# Tuning a nanobody against a tail assembly chaperone

Target, a tail assembly chaperone (possibly one domain of it): MKITVTLSNSEPIEVETTNPDRVRWDMTAAKHNWPKFTDAPFLGLTFLAWAALRRTGGYDGTWEQFSETDCLDIEADDPEAGEVEPDPTQSGLRLD

Starting nanobody, numbered sequentially rather than by an antibody scheme: EVQLVESGGGVVQPGGSLRLSCAASGFTFIGFGLSWVRQAPGKGPEWVSSIFSSRGNTLYADSVKGRFTISRDNSKNTLYLQMNSLRPEDTALYYCARDDGLFSEPDLDYSSQGTLVTVSS

Folding the sequences together gives this model.
């Protein structure tokens, strides 16, 4: 998943999230009793961007500094936008 | 499995220097903060220093500022602590720990067993 990050004093940065970033989110959220990704998508997306930027060397601040101050905007440029992928569970909360 | 293994401890005279190393494995090293903690005989753990990236973004306890330098080499998955101007009060078991890097306060999860540093005349 690609995320475009708008920082307070630079051009937007594009970063690709990886499965290790997603696992780090799950472990961190559990440790700190944060909401699940589906319940707090901006928290989750902002964390994935931070974790990926930390991993790639694109940002070297704490999560607190990033999430509260430096990150002005987050936009996920996800291949999911190509919506042709077979997602048979688009029924939302109704079933299964 | 997350593993942290430290080395470089020993005996040194006051005013001397030592360099500690901590080799990490079992996780994506570059993506985490890392910390040094020490425990003097008969005392509780004392946080010493944290580093969140190789470009800086470091924190030090007031007791070691200006004397100790934390650094990391992400290509070797290794954390370092350069200790200069050592004092008898620096005598402790030193261990490294992984820091999640979320806040300015240390938040540690996995730690090493420790290496003894003794500063005595």

All the complexes here are computed models, and every outcome is a prediction drawn from them, not a measurement.

Mutant 1. F52S/R55T shortens two binder side chains: F52, which makes a backbone hydrogen bond to target R54, and R55, which grazes target D60. Predicted binding is reduced, so the starting design remains the current lead. The mutant cannot be placed reliably on the target. Small polar residues may support this loop less well, but neither substitution is tested alone.

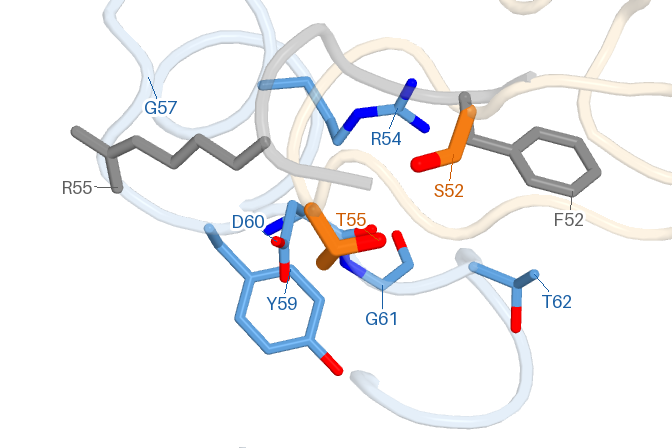
F52S/R55T overlaid on the earlier pose near target R54 and D60, with old side chains gray, new ones orange and target residues blue. The close-ups each come from a single predicted structure, whose polar contacts are dashed; a bond that most other predictions lack is treated as absent in the text.

Mutant 2. In I30L/F103G, binder I30 starts out against target R55, and binder F103 against target E64. The pair is predicted to be tolerated but brings no gain, and is not kept. L30 makes a backbone hydrogen bond to target R54, while G103 only brushes target T62 and E64. Either the ring at 103 contributes little here, or the new bond offsets its loss.

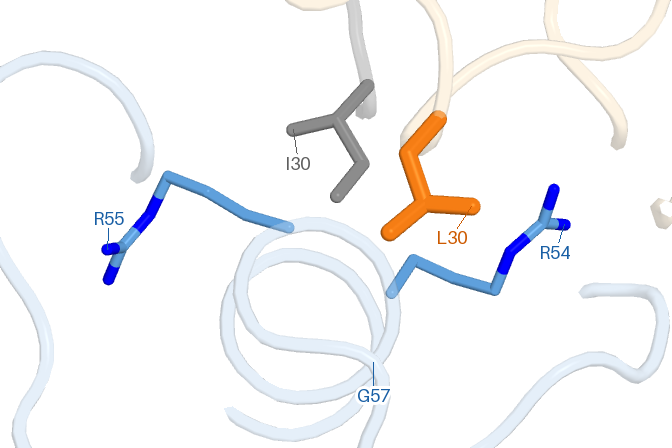
I30L beside target R54, R55 and G57.

Mutant 3. S53M/L102F enlarges binder S53, which rests on target D60, and binder L102, which nestles among target T28, H32, W34, W50 and W63 and pairs its backbone with target W63 and E64. The mutant scores below the current lead. No dependable pose emerges. A rigid phenyl ring may fit this largely aromatic pocket poorly, although methionine could also crowd target D60.

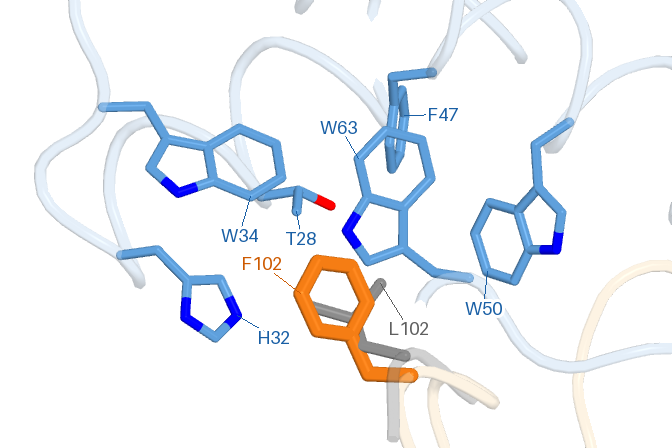
L102F among target T28, H32, W34, F47, W50 and W63.

Mutant 4. F32Y/F103G adds a hydroxyl to binder F32, which lies against target R24, and removes the binder ring that meets target E64. Predicted binding is essentially unchanged, and the current lead stays. Y32 keeps the contact with target R24, and G103 again skims target T62 and E64. Either aromatic ring at 32 plausibly offers arginine a suitable flat surface.

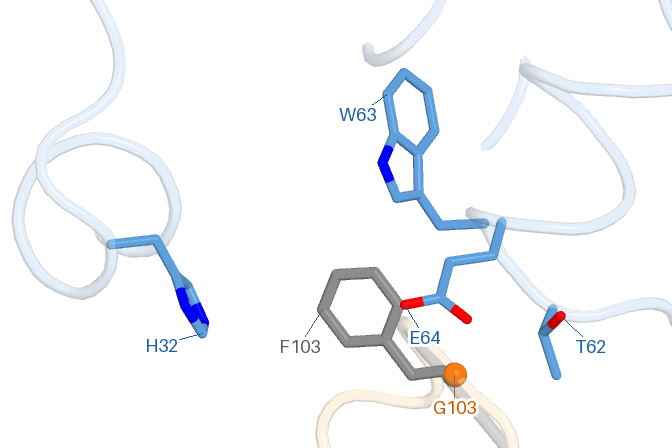
F103G near target H32, T62, W63 and E64.

Mutant 5. F32Q/N57L replaces the binder ring on target R24, along with binder N57, which hydrogen-bonds to the backbone of target D60. The modelled interaction gets weaker. The pose is too uncertain to show new contacts, but glutamine lacks an aromatic face and a leucine side chain cannot hydrogen-bond, so either loss could matter.

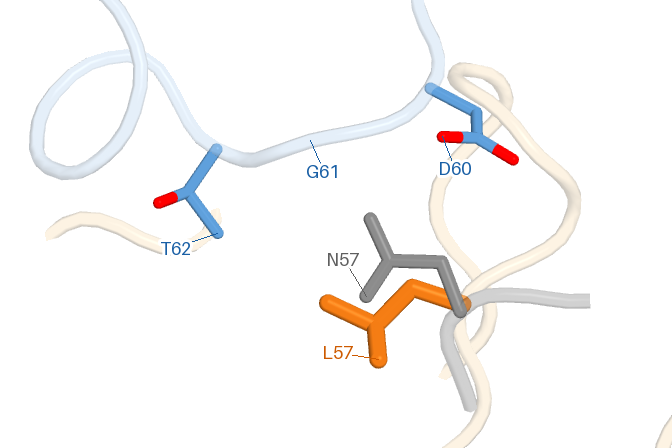
N57L overlaid on the earlier pose, by target D60, G61 and T62.

Mutant 6. D100L/D109L removes two binder charges. D100 forms a salt bridge with target K31 and a backbone hydrogen bond to target R24, while D109 just reaches the same lysine. The change is predicted to be severely damaging, and no reliable pose is found. A likely explanation is that leucines leave the positive lysine short of acidic partners.

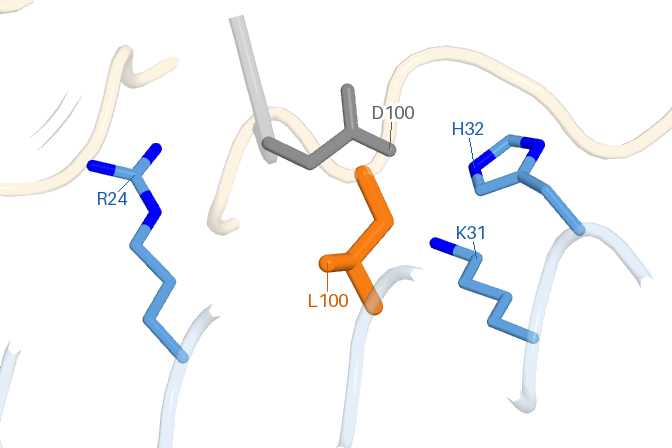
D100L overlaid on the earlier pose, by target R24, K31 and H32.

Mutant 7. G33P/F103L alters binder G33, in faint contact with target R54, and binder F103, which sits on target E64. Together they are predicted to impair binding. The complex is too uncertain to inspect. Since earlier mutants tolerate losing the ring at 103, suspicion falls on proline, which restricts the backbone, though this remains an inference.

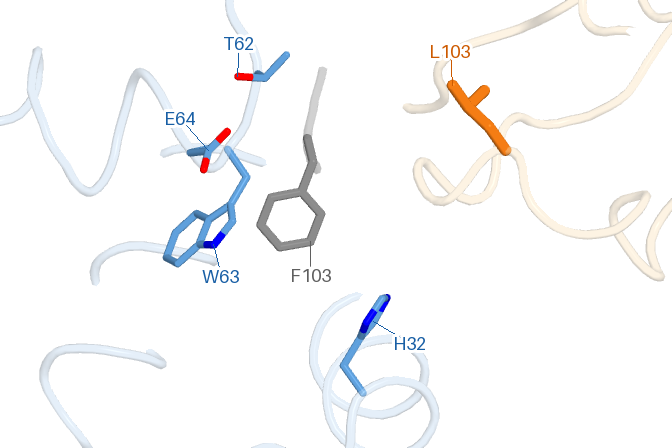
F103L overlaid on the earlier pose, by target H32, T62, W63 and E64.

Mutant 8. T28E/R55L changes binder T28, which leans on target R55, and the binder's own R55, at the edge of target D60. This mutant scores about level with the current lead and is set aside. E28 still touches target R55, L55 settles against target D60, and binder R72 is no longer close to the like-charged target R54. These seemingly helpful changes bring no clear predicted benefit.

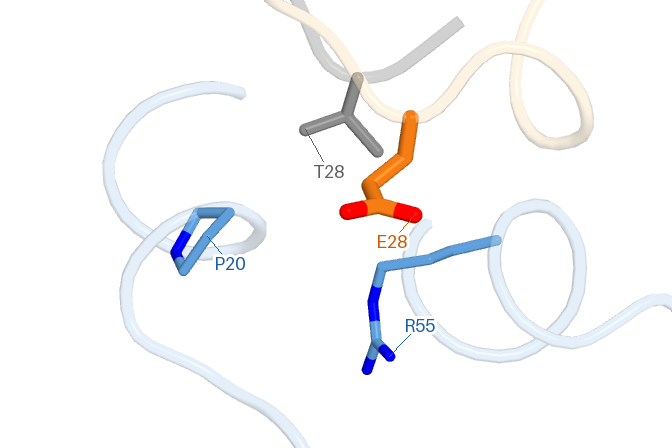
T28E beside target P20 and R55.

Mutant 9. I30L/L102I swaps two binder residues for their isomers: I30, against target R55, and L102, in the target's tryptophan-lined pocket. Predicted binding is improved, and this mutant becomes the current lead. L30 now touches target G57. I102 keeps both backbone pairings and the pocket contacts except target H32. Elsewhere, binder F52 gains target T62, binder R72 is no longer near target R54, and binder D107 loses its hydrogen bond to target H32. Branching closer to the backbone at 102 may seat the loop better, but the two substitutions are not separated.

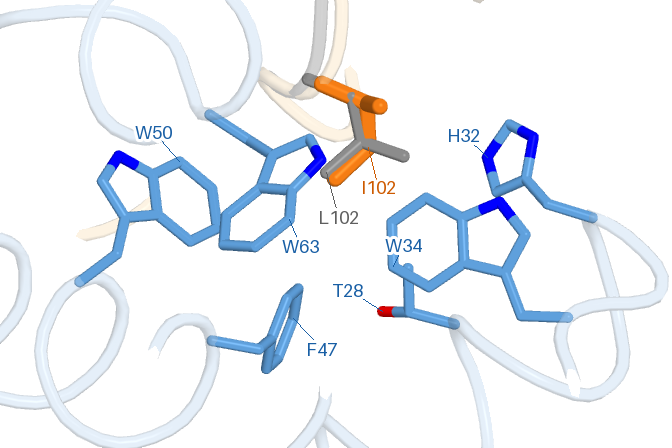
L102I among target T28, H32, W34, F47, W50 and W63.

Mutant 10. F32Y/G33W modifies binder F32, on target R24, and binder G33, which has no consistent partner in the current lead. The modelled interaction gets much stronger, and both substitutions are carried forward. Y32 now hydrogen-bonds to target R24 as well as lying against it, and W33 bonds to the backbone of target D60. Binder G31 and S54 gain hydrogen bonds to target R54. Binder F52 gains target Y59 but gives up its bond to target R54 and its contact with T62, while binder T28 leaves target R55. F32Y brought no gain in mutant 4, so the benefit may come from tryptophan, or from the pair jointly organizing a wider hydrogen-bond network.

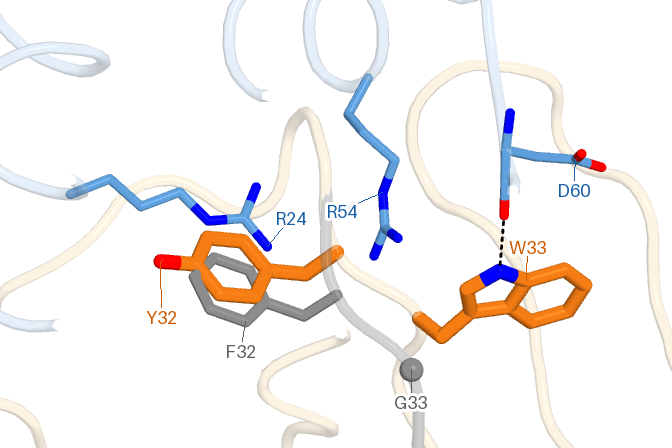
F32Y/G33W with target R24, R54 and D60.

Mutant 11. T28P/N57R replaces binder T28, now without a regular contact, and binder N57, which hydrogen-bonds to target D60. The result scores far below the current lead. P28 meets target P20, V23 and R24, but R57 finds no lasting partner. Binder W33, F52 and S54 lose links to target D60, Y59 and R54, respectively. New packing at one edge apparently cannot repay the disruption of this network.

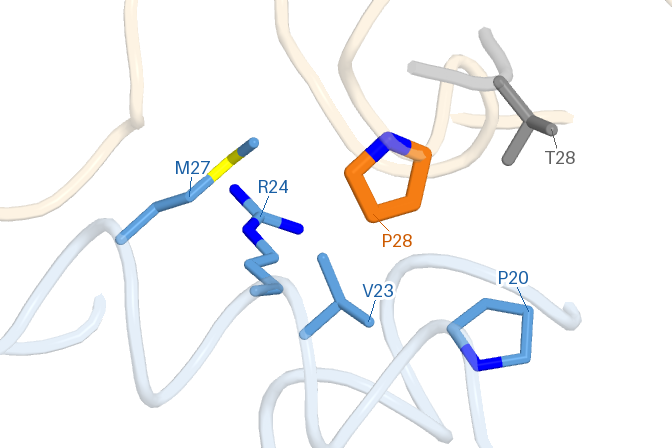
T28P near target P20, V23, R24 and M27.

Mutant 12. N57R/G101S again replaces the binder asparagine bonded to target D60, this time with binder G101, whose backbone pairs with target W63. Predicted binding is sharply reduced. S101 retains that pairing, touches target W50 and hydrogen-bonds to target R54. However, R57 is unengaged, binder F52 loses target R54 and Y59, and binder S54 loses its bond to target R54. The arginine shared with mutant 11 is a plausible cause.

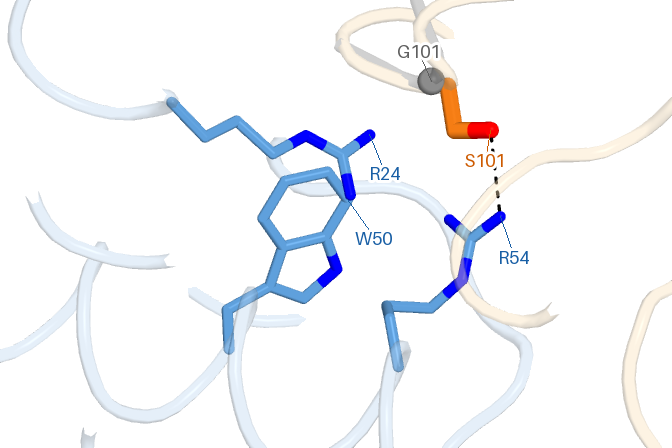
G101S near target R24, W50 and R54.

Mutant 13. S53G/N57R trims binder S53, which now has no stable target contact, and replaces binder N57, the partner of target D60. This combination is predicted to impair binding greatly. G53 grazes target R54 and D60, and R57 once more holds nothing. Binder W33 exchanges its bond to target D60 for packing on target R54 and T62. Although never tested alone, arginine appears in three large setbacks, suggesting that a short hydrogen-bonding group suits this spot better than a long, complementary charge.

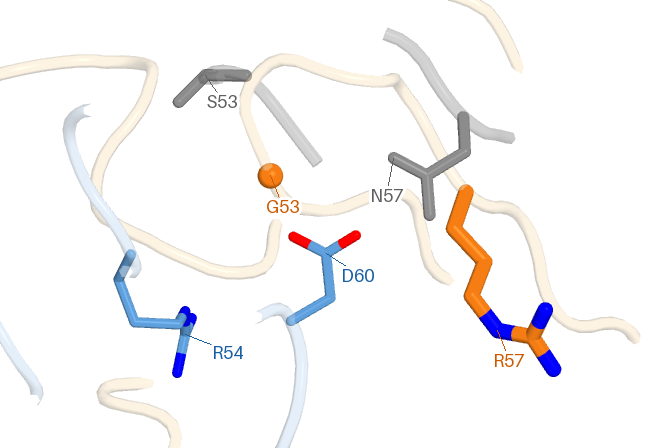
S53G/N57R beside target R54 and D60.

Mutant 14. L30E/F103N makes two hydrophobic binder residues polar: L30, now against target R55, and F103, against target H32 and E64. The modelled interaction gets far weaker. The nanobody adopts a different pose, with E30 unpartnered and N103 on target T62. Lost nonpolar packing may be responsible, and placing an acid near an arginine evidently does not guarantee a salt bridge.

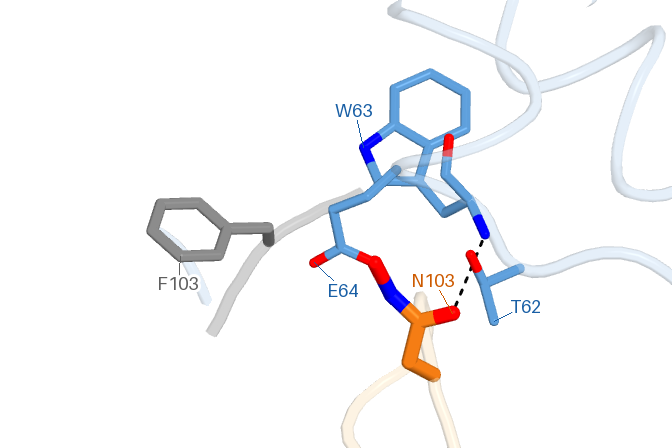
F103N near target T62, W63 and E64, with the old binder overlaid on the new pose.

Mutant 15. G31A/I102L adds a methyl to binder G31, whose backbone bonds to target R24 and R54, and returns the binder's pocket-filling I102 to leucine. The pair is predicted to be highly damaging, and no trustworthy pose results. Alanine may disturb a backbone shape that glycine allows, leucine may fit the pocket less well, or both.

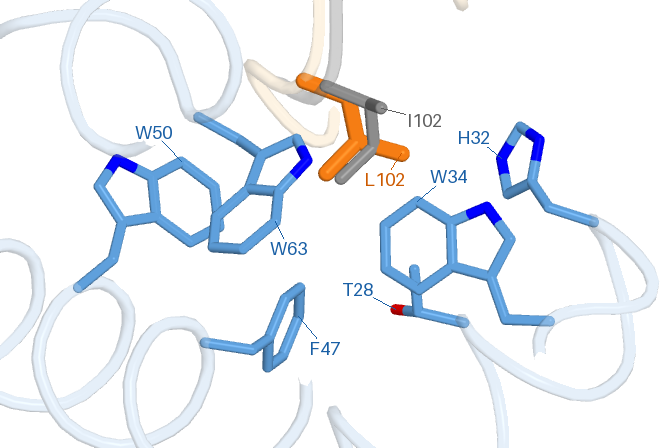
I102L among target T28, H32, W34, F47, W50 and W63.

Mutant 16. F52N/G101W removes the binder ring spanning target R54, Y59 and D60, and adds bulk at binder G101, the backbone partner of target W63. It scores below the current lead. W101 keeps the pairing, packs against target W50, R54, G61 and T62, and bonds to the backbones of target D60 and G61. Meanwhile N52 hardly reaches the target, and binder W33, R55 and N57 all lose hydrogen bonds. The new contacts seem to come at the expense of more useful ones.

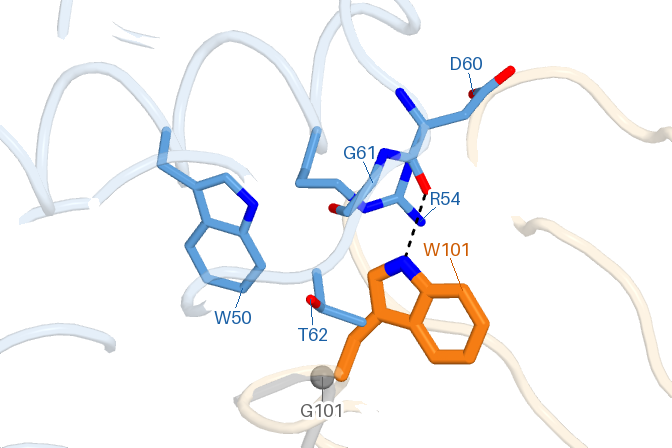
G101W with target W50, R54, D60, G61 and T62.

Mutant 17. R55M/D109E alters two charged binder residues. In the current lead, binder R55 forms a salt bridge with target D60 and bonds to the backbone of target G57, while binder D109 pairs with target K31. Predicted binding is greatly reduced, with no credible pose. Methionine cannot replace arginine's polar contacts, and glutamate may misplace its charge. Mutant 8 tolerated leucine at 55, perhaps because the arginine was then scarcely engaged.

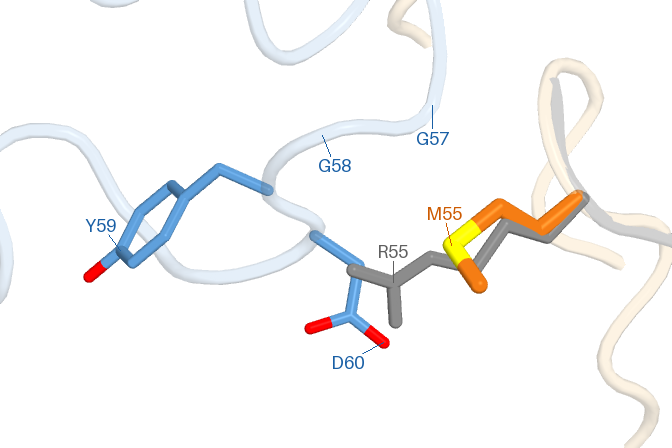
R55M overlaid on the earlier pose, by target G57, G58, Y59 and D60.

Mutant 18. Y32F/I102L restores two starting residues, replacing binder Y32, hydrogen-bonded to target R24, and binder I102, in the target pocket. The mutant scores far below the current lead. F32 still lies on target R24 but cannot make the hydroxyl's bond, and L102 misses target W34. Binder F103 also loses target H32, and binder S104 loses a hydrogen bond to target E64. Binder W33 is still present, so its apparent benefit probably depends on Y32, I102 or both.

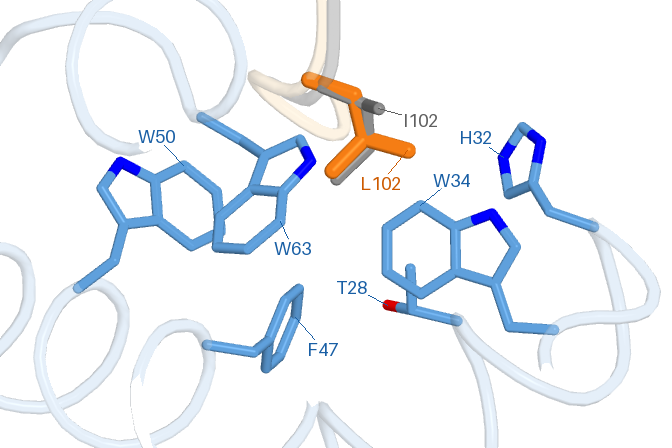
I102L with target T28, H32, W34, F47, W50 and W63.

The best design overall is mutant 10, which carries I30L/F32Y/G33W/L102I. Its predicted binding is much improved over the start, although its modelled interface is only moderately certain.

Final nanobody: EVQLVESGGGVVQPGGSLRLSCAASGFTFLGYWLSWVRQAPGKGPEWVSSIFSSRGNTLYADSVKGRFTISRDNSKNTLYLQMNSLRPEDTALYYCARDDGIFSEPDLDYSSQGTLVTVSS

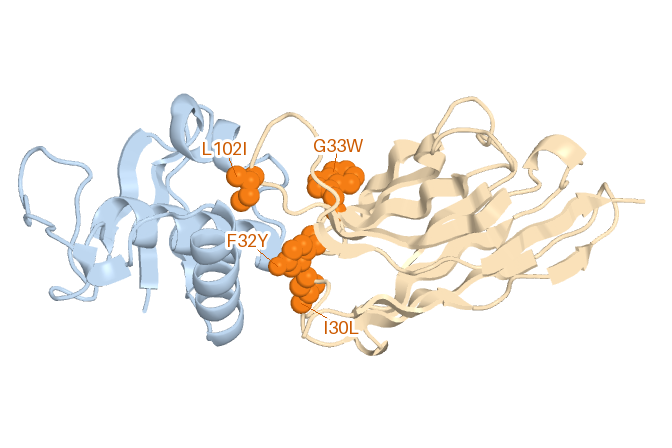
The final complex, with the target pale blue, the binder pale orange and side chains that differ from the start as orange spheres.

For this target, the predictions favor a compact hydrophobic anchor surrounded by well-placed polar contacts. Binder position 102 supplies the anchor, preferably isoleucine, against target T28, H32, W34, W50 and W63, while the binder backbone at 101 and 102 pairs with target W63 and E64. Aspartates at binder 100, 107 and 109 complement target K31. Glycine at binder 31 and tyrosine at 32 hold target R24, and leucine at 30 rests on target R55.

Along the target stretch from R54 to D60, the models favor the binder's aromatic W33 and F52, small polar S54 and N57, and positively charged R55. They disfavor designs with arginine at binder 57, phenylalanine at 102, side chains added at 31 or 101, or leucines in place of the acids facing target K31. Because the substitutions come in pairs, these individual preferences are inferences. More broadly, the predictions favor preserving the hydrogen-bond network over adding contacts that displace it.